The binder covered a mostly helical surface of a bacterial DUF3786 domain-containing protein, where a hydrophobic patch lay among basic side chains, flanked by the N-terminus and a short loop. All structures and outcomes here came from prediction, and none from experiment.

Target: MPRIDDYIASRALAAQHLREQDPQVVAARGRAEYQICQDQEGLILSYFGRQHWINWPEVAVTYLEGEGEVPIQEQILMLHYLENTKGDPLTGETIDFRQAPGGQFYYSAFVGRAQTPLLKIFGQNLELYRQVAEHMGGELAPLGDVAATYLALPLVPITHVLWKGDEEFEPAVTILFDLSIVTHLPTEDIAAISGMSVYRLMGMARKLMAS

Starting binder: MKILSEEEVEKFFEEAEEIIKKIKDPKLRRELQEWLDPLREAWIMYEQGSEDARDIFEIKFEILKEKIEKLKK

This is the structural model for those sequences.
């Protein structure tokens, strides 16, 4: 079972690997922007449409603008992406989670993190899903009854596909990836970042209902 | 503001881990542990101040409680 100490250790290990590398090279292969800000070098990385600052040599992950702390799980995802990616472009070939290396082994974790919550929140209201997706900057796709693609990281698009149910069939969801994702993230992180996409949708849904 | 106390949530995790560890079918044991782990992730994010994680935690908590209650028979 995950604990905060395990996350702290994971972040520290990824940060140690990255601090030994040239931030200009890291930024280029990860499609991030190398910058020097106030005599400190680092990079600006987009994660679900929000810019993050990652400095050298500390490799600390903060929001580029605004206050608050970046959740440690999301810091880890960004750092794992930066250390694993070789900059491979999108292939245009679509896979589901089970097609990733070890995907059958991690499938229950993926379902629990992403598919079940996505279905519970939106399965009975696909129009709400469409509105939320558009407000998050998701790009609608011609799949299922409603589908949208979100750019989680520069080389990691994530597509949600939803089907409405009827009297005979329950609603269903699936999550699709570009094949290149297996070169950017280990499979357990693919499950985790899929879950983070659902957290974002819930947050946007709350904002839309409050307006 | 938290609706569930930290003590109640921690007690649930402890009880669930004890039940899951005793499951003889290793596939079922692993699958239920994989449900439990995302719930802890959401709780830790919630404790860090993520309001988005609160709603997800409550949904996942309800689902896993139902699964665990079925195993107590």
């Amino acid at each position: 079972m995950p604990r905060i100490d395990d996350y702290i250790a994971s972040r520290a290990l990824a940060a140690q690997h990255l601090r030994e590398q040239d931030p200009q090279v890291v930024a280029a292969r990860g499609r991030a922007e190398y910058q020097i800000c106030q005599d400190q070098e680092g990079l600006i990385l987009s994660y679900f449409g929000r810019q993050h600052w990652i400095n050298w040599p500390e490799v600390a992950v903060t929001y580029l603008e605004g206050e608050g702390e970046v959740p440690i799980q999301e810091q880890i995802l960004m750092l794992h992406y930066l250390e694993n990616t070789k900059g491979d472009p999108l292939t245009g070939e679509t896979i589901d989670f089970r097609q990733a290396p070890g995907g059958q082994f991690y499938y229950s974790a993926f379902v629990g993190r992403a598919q079940t919550p996505l279905l519970k929140i939106f399965g009975q209201n696909l129009e709400l899903y469409r509105q939320v997706a558009e407000h998050m900057g998701g790009e609608l796709a011609p799949l299922g009854d409603v589908a949208a693609t979100y750019l989680a990281l520069p080389l990691v698009p994530i597509t949600h596909v939803l089907w409405k149910g009827d009297e005979e069939f329950e609603p269903a969801v699936t999550i699709l990836f570009d094949l290149s994702i297996v070169t950017h993230l280990p499979t357990e992180d693919i499950a985790a970042i899929s879950g983070m996409s659902v957290y974002r949708l819930m947050g946007m849904a709350r904002k839309l209902m409050a307006s | 503001m938290k609706i569930l106390s930290e003590e109640e949530v921690e007690k649930f995790f402890e009880e669930a881990e004890e039940i899951i560890k005793k499951i003889k079918d290793p596939k079922l044991r692993r699958e239920l542990q994989e449900w439990l782990d995302p719930l802890r992730e959401a709780w830790i994010m919630y404790e860090q101040g993520s309001e988005d994680a609160r709603d997800i935690f409550e949904i996942k908590f309800e689902i896993l409680k139902e699964k665990i209650e079925k195993l107590k028979k």

This 73-residue minibinder engaged mainly through helices 2 and 3. Each candidate was made from the baseline, the best design so far. Edited residues are the binder's, and their contact partners the target's.

## Candidate 1

Glu41 to Lys, in helix 2, replaced a residue that formed a salt bridge with target Arg113 and a backbone hydrogen bond to Gln73. The model said this greatly weakened the interface. No reliable pose emerged, probably because a positive charge now faced Arg113. The edit was dropped.

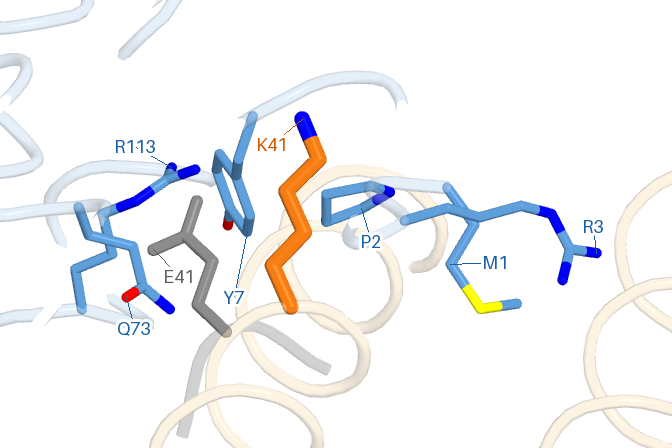
Glu41 to Lys, overlaid on the baseline pose near target Gln73 and Arg113, with the old side chain gray, the new orange and target residues blue. Dashes in these pictures mark polar contacts in a single prediction; only those that persist from model to model count as bonds in the text.

## Candidate 2

Ala42 to Leu enlarged a helix 2 residue that grazed target Tyr199. The complex was predicted to be less stable, and alanine stayed. The binder could not be placed confidently, suggesting too little room for leucine.

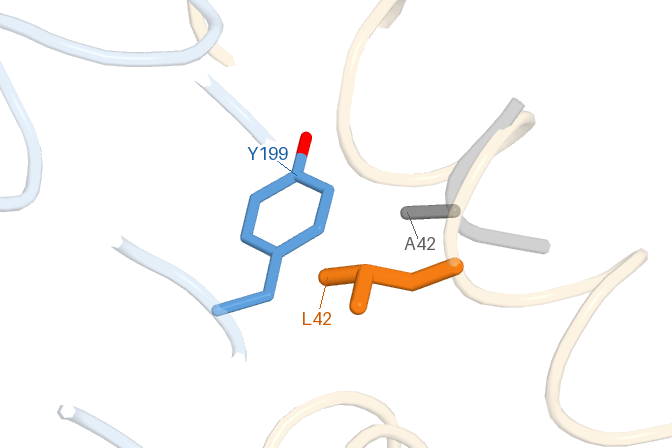
Ala42 to Leu beside target Tyr199.

## Candidate 3

Asp52 to Glu lengthened a helix 3 residue that lay against target Tyr199 and Gly203 and paired with Arg206. The edit shifted predicted binding favorably and entered the baseline. Glu52 traded Arg206 for Met202, while binder Glu17 gained a salt bridge with target Arg3. The longer reach may have fitted this helix better.

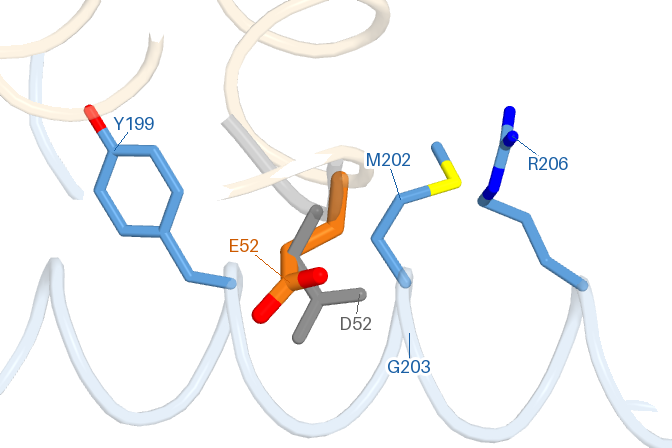
Asp52 to Glu with target Tyr199, Met202, Gly203 and Arg206.

## Candidate 4

Ile44 to Trp, in helix 2, came with Glu52 to Ser. Ile44 had touched target Arg3, Ile4 and Tyr7, and Glu52 had touched Tyr199, Met202 and Gly203. The pair was a computed regression and was discarded. Trp44 lost Arg3, and Ser52 lost Gly203 but hydrogen-bonded to the Tyr199 backbone. Other N-terminal contacts also disappeared; either edit could have been responsible.

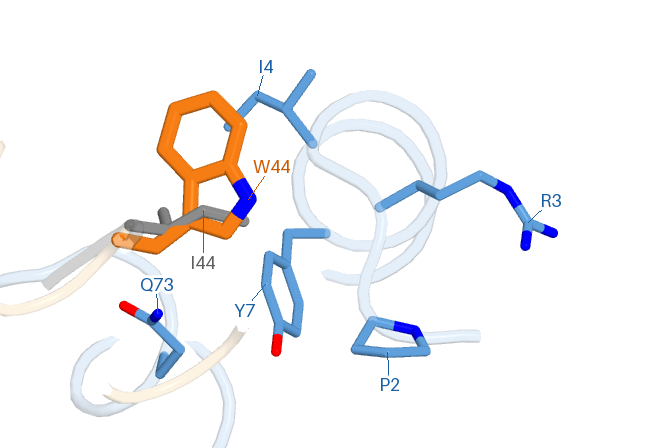
Ile44 to Trp with target Arg3, Ile4 and Tyr7.

## Candidate 5

Glu34 to Ile, Pro38 to Phe and Glu41 to Ile changed helix 2 where it met target Ser108, Gly112, Arg113 and Gln73. The mutant was expected to bind far less avidly and was set aside. It had no dependable pose, plausibly from losing the Arg113 salt bridge, though no edit was isolated.

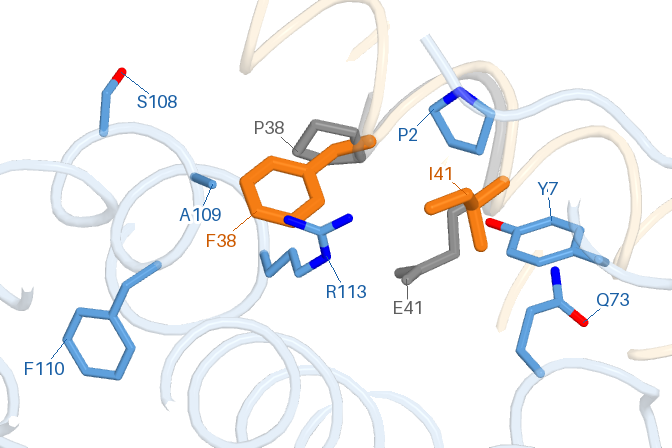
Glu41 to Ile and Pro38 to Phe, overlaid on the baseline pose near target Gln73 and Arg113.

## Candidate 6

Arg40 to Ile removed a helix 2 charge that lay against target Met1 and the similarly charged Arg3. Predicted affinity was about unchanged, so the baseline stood. Ile40 still touched Arg3, which now paired with binder Asp37, but lost packing elsewhere may have offset the relief from repulsion.

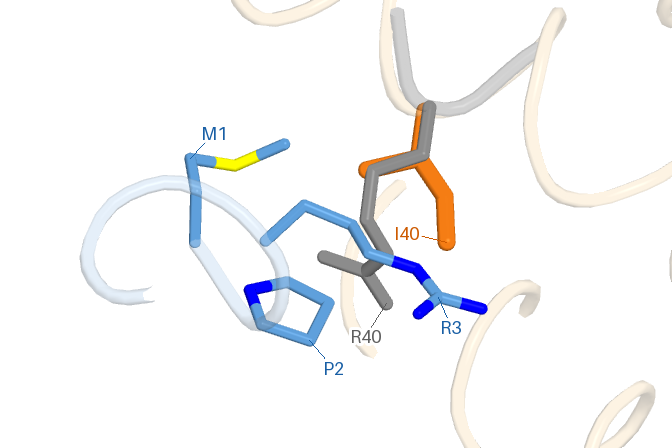
Arg40 to Ile with target Met1, Pro2 and Arg3.

## Candidate 7

Ile56 to Met and Lys60 to Leu altered helix 3, where Ile56 touched target Tyr199 and Met202, and Lys60 touched Pro117. The model indicated a stronger interface, and both were kept. Met56 added Pro117 and Val198, while Leu60 only brushed Gly112. Fuller coverage of the hydrophobic patch was a likely reason, though removing a lysine near basic residues may also have helped.

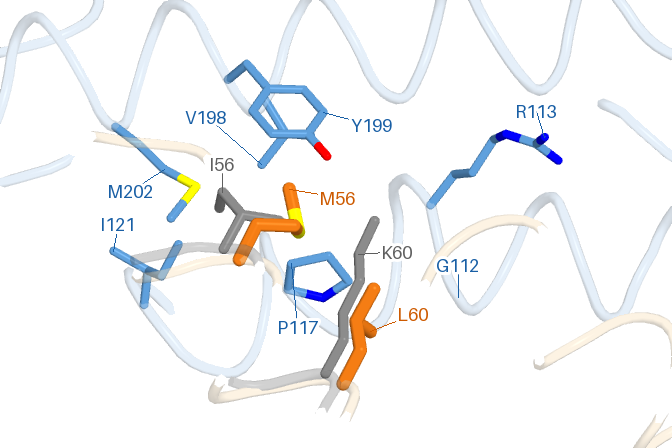
Ile56 to Met and Lys60 to Leu with target Gly112, Pro117, Val198 and Tyr199.

## Candidate 8

Ile44 to Gln and Ile63 to Ser made two residues polar: the first rested on target Arg3, Ile4 and Tyr7, and the second, in helix 3, grazed Thr116. The modelled complex was less stable, and neither was kept. Gln44 hydrogen-bonded to Gln73 and Ser63 to Lys120, which apparently did not repay the lost hydrophobic packing.

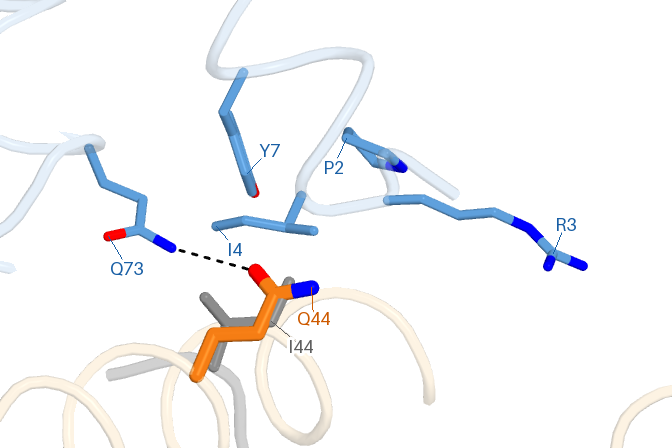
Ile44 to Gln with target Arg3, Ile4, Tyr7 and Gln73.

## Candidate 9

Leu60 to Tyr replaced a side chain that scarcely reached target Gly112. It moved predicted binding favorably and joined the baseline. Tyr60 hydrogen-bonded to the Arg113 backbone and lay against Arg113, Pro117 and Tyr199. A ring with a polar tip seemed well suited to spanning these two target helices.

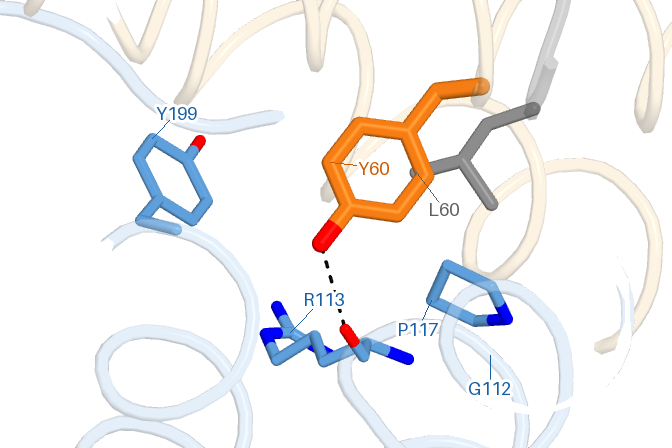
Leu60 to Tyr with target Arg113, Pro117 and Tyr199.

## Candidate 10

Leu4 to Tyr, Arg30 to Glu and Glu52 to Asp came together. Leu4, in a loop, had no lasting contact; Arg30, in helix 2, grazed target Phe105; Glu52 touched Tyr199 and Gly203 and by now paired with Arg200. The set was a predicted step back and was dropped. Tyr4 and Glu30 held no contacts, and Asp52 retained only Tyr199, again suggesting that length mattered there.

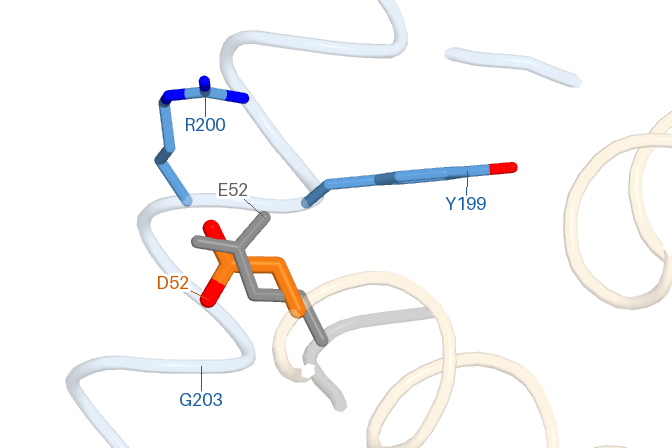
Glu52 to Asp with target Tyr199, Arg200 and Gly203.

## Candidate 11

Leu36 to Phe and Glu41 to Asp, in helix 2, accompanied Asp55 to Phe in helix 3. Leu36 had touched target Met1; Glu41, Pro2, Gln73 and Arg113; and Asp55, Met202 and Arg206. The mutant was expected to bind much like the baseline and was not adopted. Phe36 lost Met1, Asp41 kept the Arg113 bridge and added Tyr7, and Phe55 replaced the Arg206 bridge with packing. Gains and losses may have cancelled.

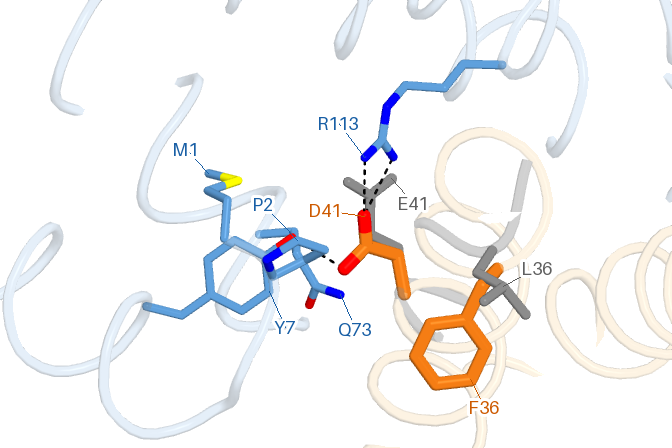
Glu41 to Asp and Leu36 to Phe with target Met1, Tyr7 and Arg113.

## Candidate 12

Gln33 to Glu, in helix 2, joined Ile59 to Thr and Glu62 to Asp in helix 3. Ile59 had rested on target Pro117 and Ile121, while Gln33 grazed Met1 and Glu62 grazed Lys120. The prediction flagged a large affinity loss, and all were rejected. Glu33 had no stable contact, Asp62 stayed marginal, and Thr59 only skimmed its partners, making lost hydrophobic packing the likeliest cause.

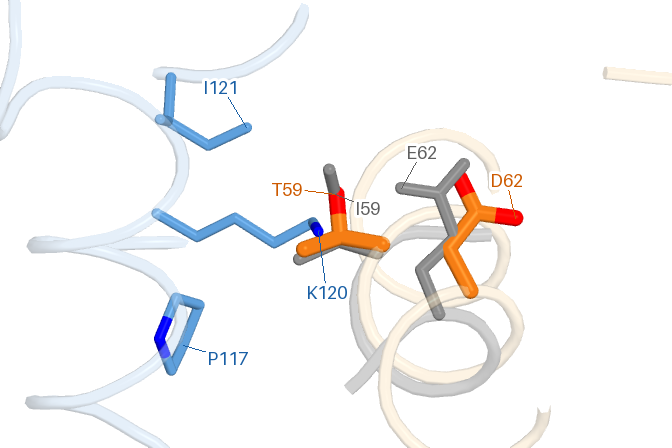
Ile59 to Thr and Glu62 to Asp with target Pro117, Lys120 and Ile121.

## Candidate 13

Glu17 to Val, in helix 1, came with Gln33 to Glu and Ala42 to Met. Glu17 and, faintly, Gln33 had touched target Met1, while Ala42 grazed Tyr199. The model reported a much weaker interface, so the baseline held. Val17 and Glu33 lost contact. Met42 reached Met196 and Tyr199, perhaps crowding its neighbors, since binder Tyr60 lost Tyr199 and binder Glu52 lost its Arg200 bridge.

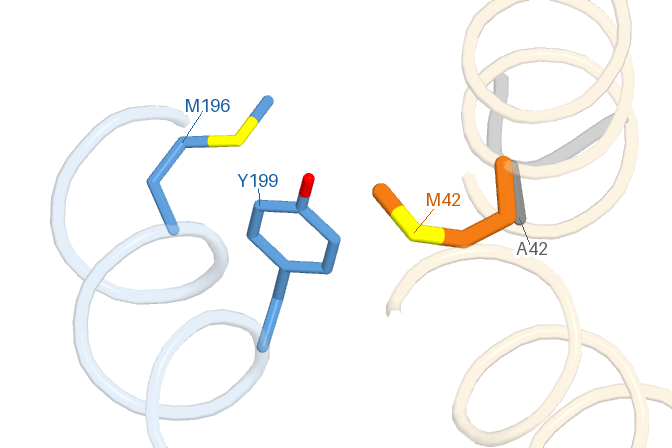
Ala42 to Met with target Met196 and Tyr199.

## Candidate 14

Trp35 to Gln replaced a helix 2 residue that by now had no persistent contact. The complex was computed to be about as stable as before, leaving the baseline unchanged. Gln35 merely brushed target Gly112, presumably too lightly to matter.

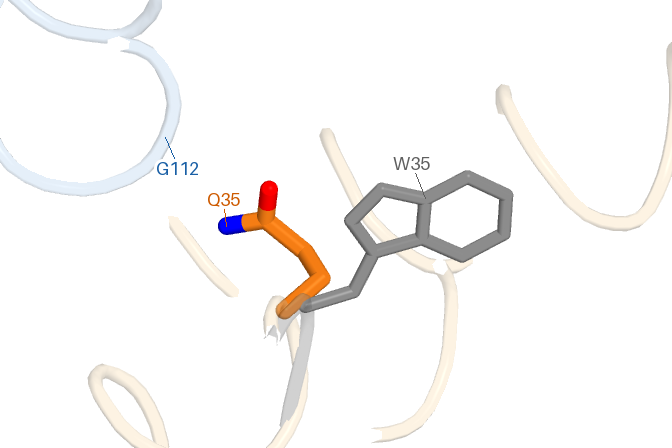
Trp35 to Gln beside target Gly112.

## Candidate 15

Trp35 to Gln returned with Pro38 to Ala and Arg40 to Gln. Pro38 had touched target Arg113, while Arg40 touched Met1 and hydrogen-bonded to the Pro2 backbone. Together they shifted predicted binding favorably and were carried forward. Gln35 hydrogen-bonded to the Gly112 backbone, Ala38 kept Arg113, and Gln40 rested on Pro2. Binder Arg30 gained hydrogen bonds to target Phe105 and Ser108. Removing proline may have regularized helix 2, but only Trp35 to Gln had been tested alone, without benefit.

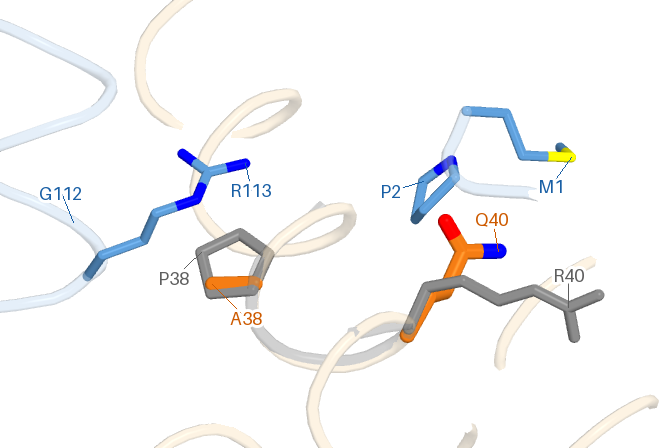
Arg40 to Gln and Pro38 to Ala with target Met1, Pro2, Gly112 and Arg113.

## Candidate 16

Lys22 to Gly, at a noncontacting helix 1 position, accompanied Arg30 to Glu and Asp55 to Leu. Arg30 had bonded to target Phe105 and Ser108, while Asp55 touched Met202 and paired with Arg206. The computed result was essentially no change, and none was kept. Glu30 touched Ser108, and Leu55 lay against Met202 and Arg206, where packing seemed able to replace charge.

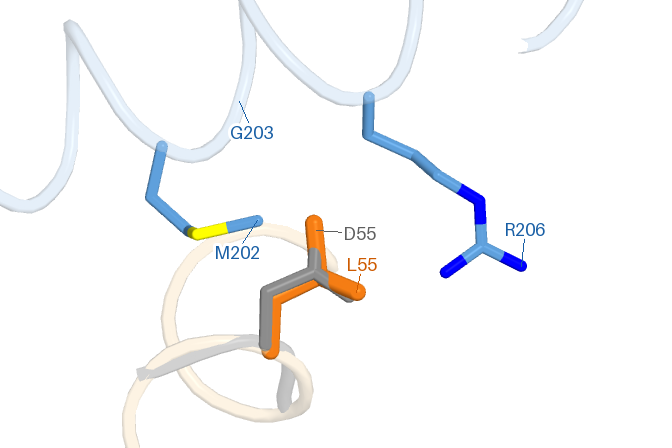
Asp55 to Leu with target Met202, Gly203 and Arg206.

## Candidate 17

Glu41 to Asp, now alone, shortened the residue contacting target Pro2, Gln73 and Arg113. The mutant was expected to bind about as well as the baseline, which stayed. Asp41 lost Pro2, kept Gln73 and Arg113, and added bonds to Arg3 and Tyr7. Charge appeared to matter more than length here.

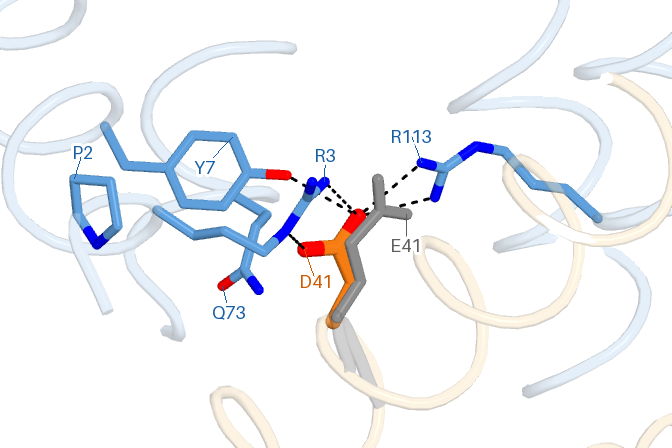
Glu41 to Asp with target Arg3, Tyr7, Gln73 and Arg113.

## Candidate 18

Ala53 to Gly removed a helix 3 methyl group resting on target Tyr199. It was flagged as a predicted affinity loss and discarded. Gly53 made no lasting contact, and binder Glu52 and Met56 lost their Arg200 bridge and Met202 contact, respectively. Glycine may also have loosened the helix.

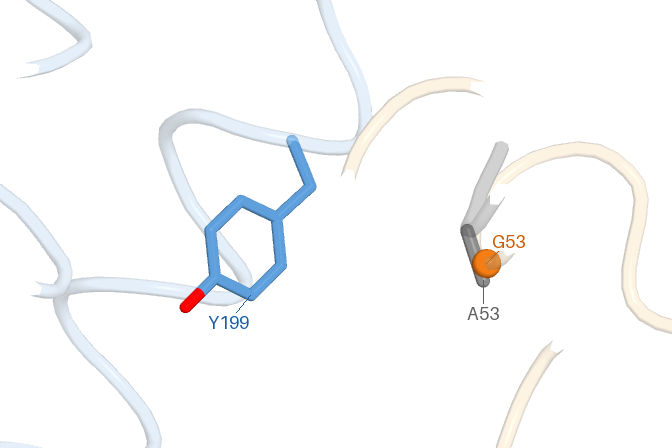
Ala53 to Gly beside target Tyr199.

## What the predictions favored

Candidate 15 was the best design, predicted to be far better than the start, with a confidently modelled interface. It carried Trp35 to Gln, Pro38 to Ala, Arg40 to Gln, Asp52 to Glu, Ile56 to Met and Lys60 to Tyr.

Final binder: MKILSEEEVEKFFEEAEEIIKKIKDPKLRRELQEQLDALQEAWIMYEQGSEEARDMFEIYFEILKEKIEKLKK

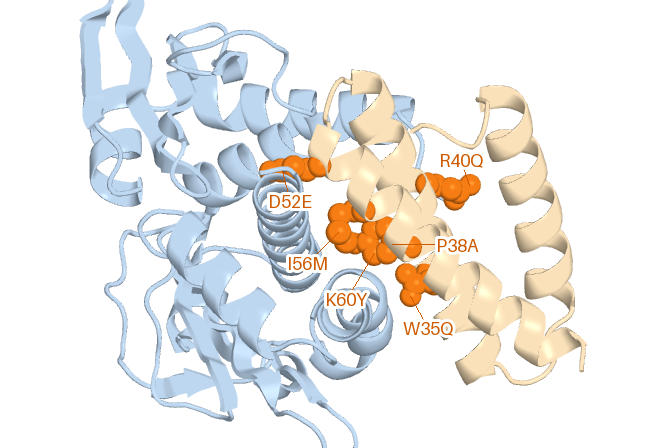
The final complex, with the target pale blue, the binder pale orange and changed side chains as orange spheres.

On helix 2, the predictions favored an acid of either length at binder position 41, facing target Arg113, with alanine at 42 and isoleucine at 44. Binder Met45 and Gln48 engaged the target around Pro71 and Gln73 but were never varied. Binder Gln35, Ala38 and Gln40 were favored as a set.

On helix 3, they favored Ala53, Met56, Ile59 and Tyr60 over the target patch formed by Pro117, Ile121, Val198, Tyr199 and Met202, with glutamate at binder position 52 reaching target Arg200. Position 55 tolerated acidic or hydrophobic side chains.

The predictions argued against lysine at 41, bulk at 42 and glycine at 53. Less directly, because the edits came in combinations, they also disfavored isoleucine at 41, tryptophan or glutamine at 44, serine at 52 and threonine at 59.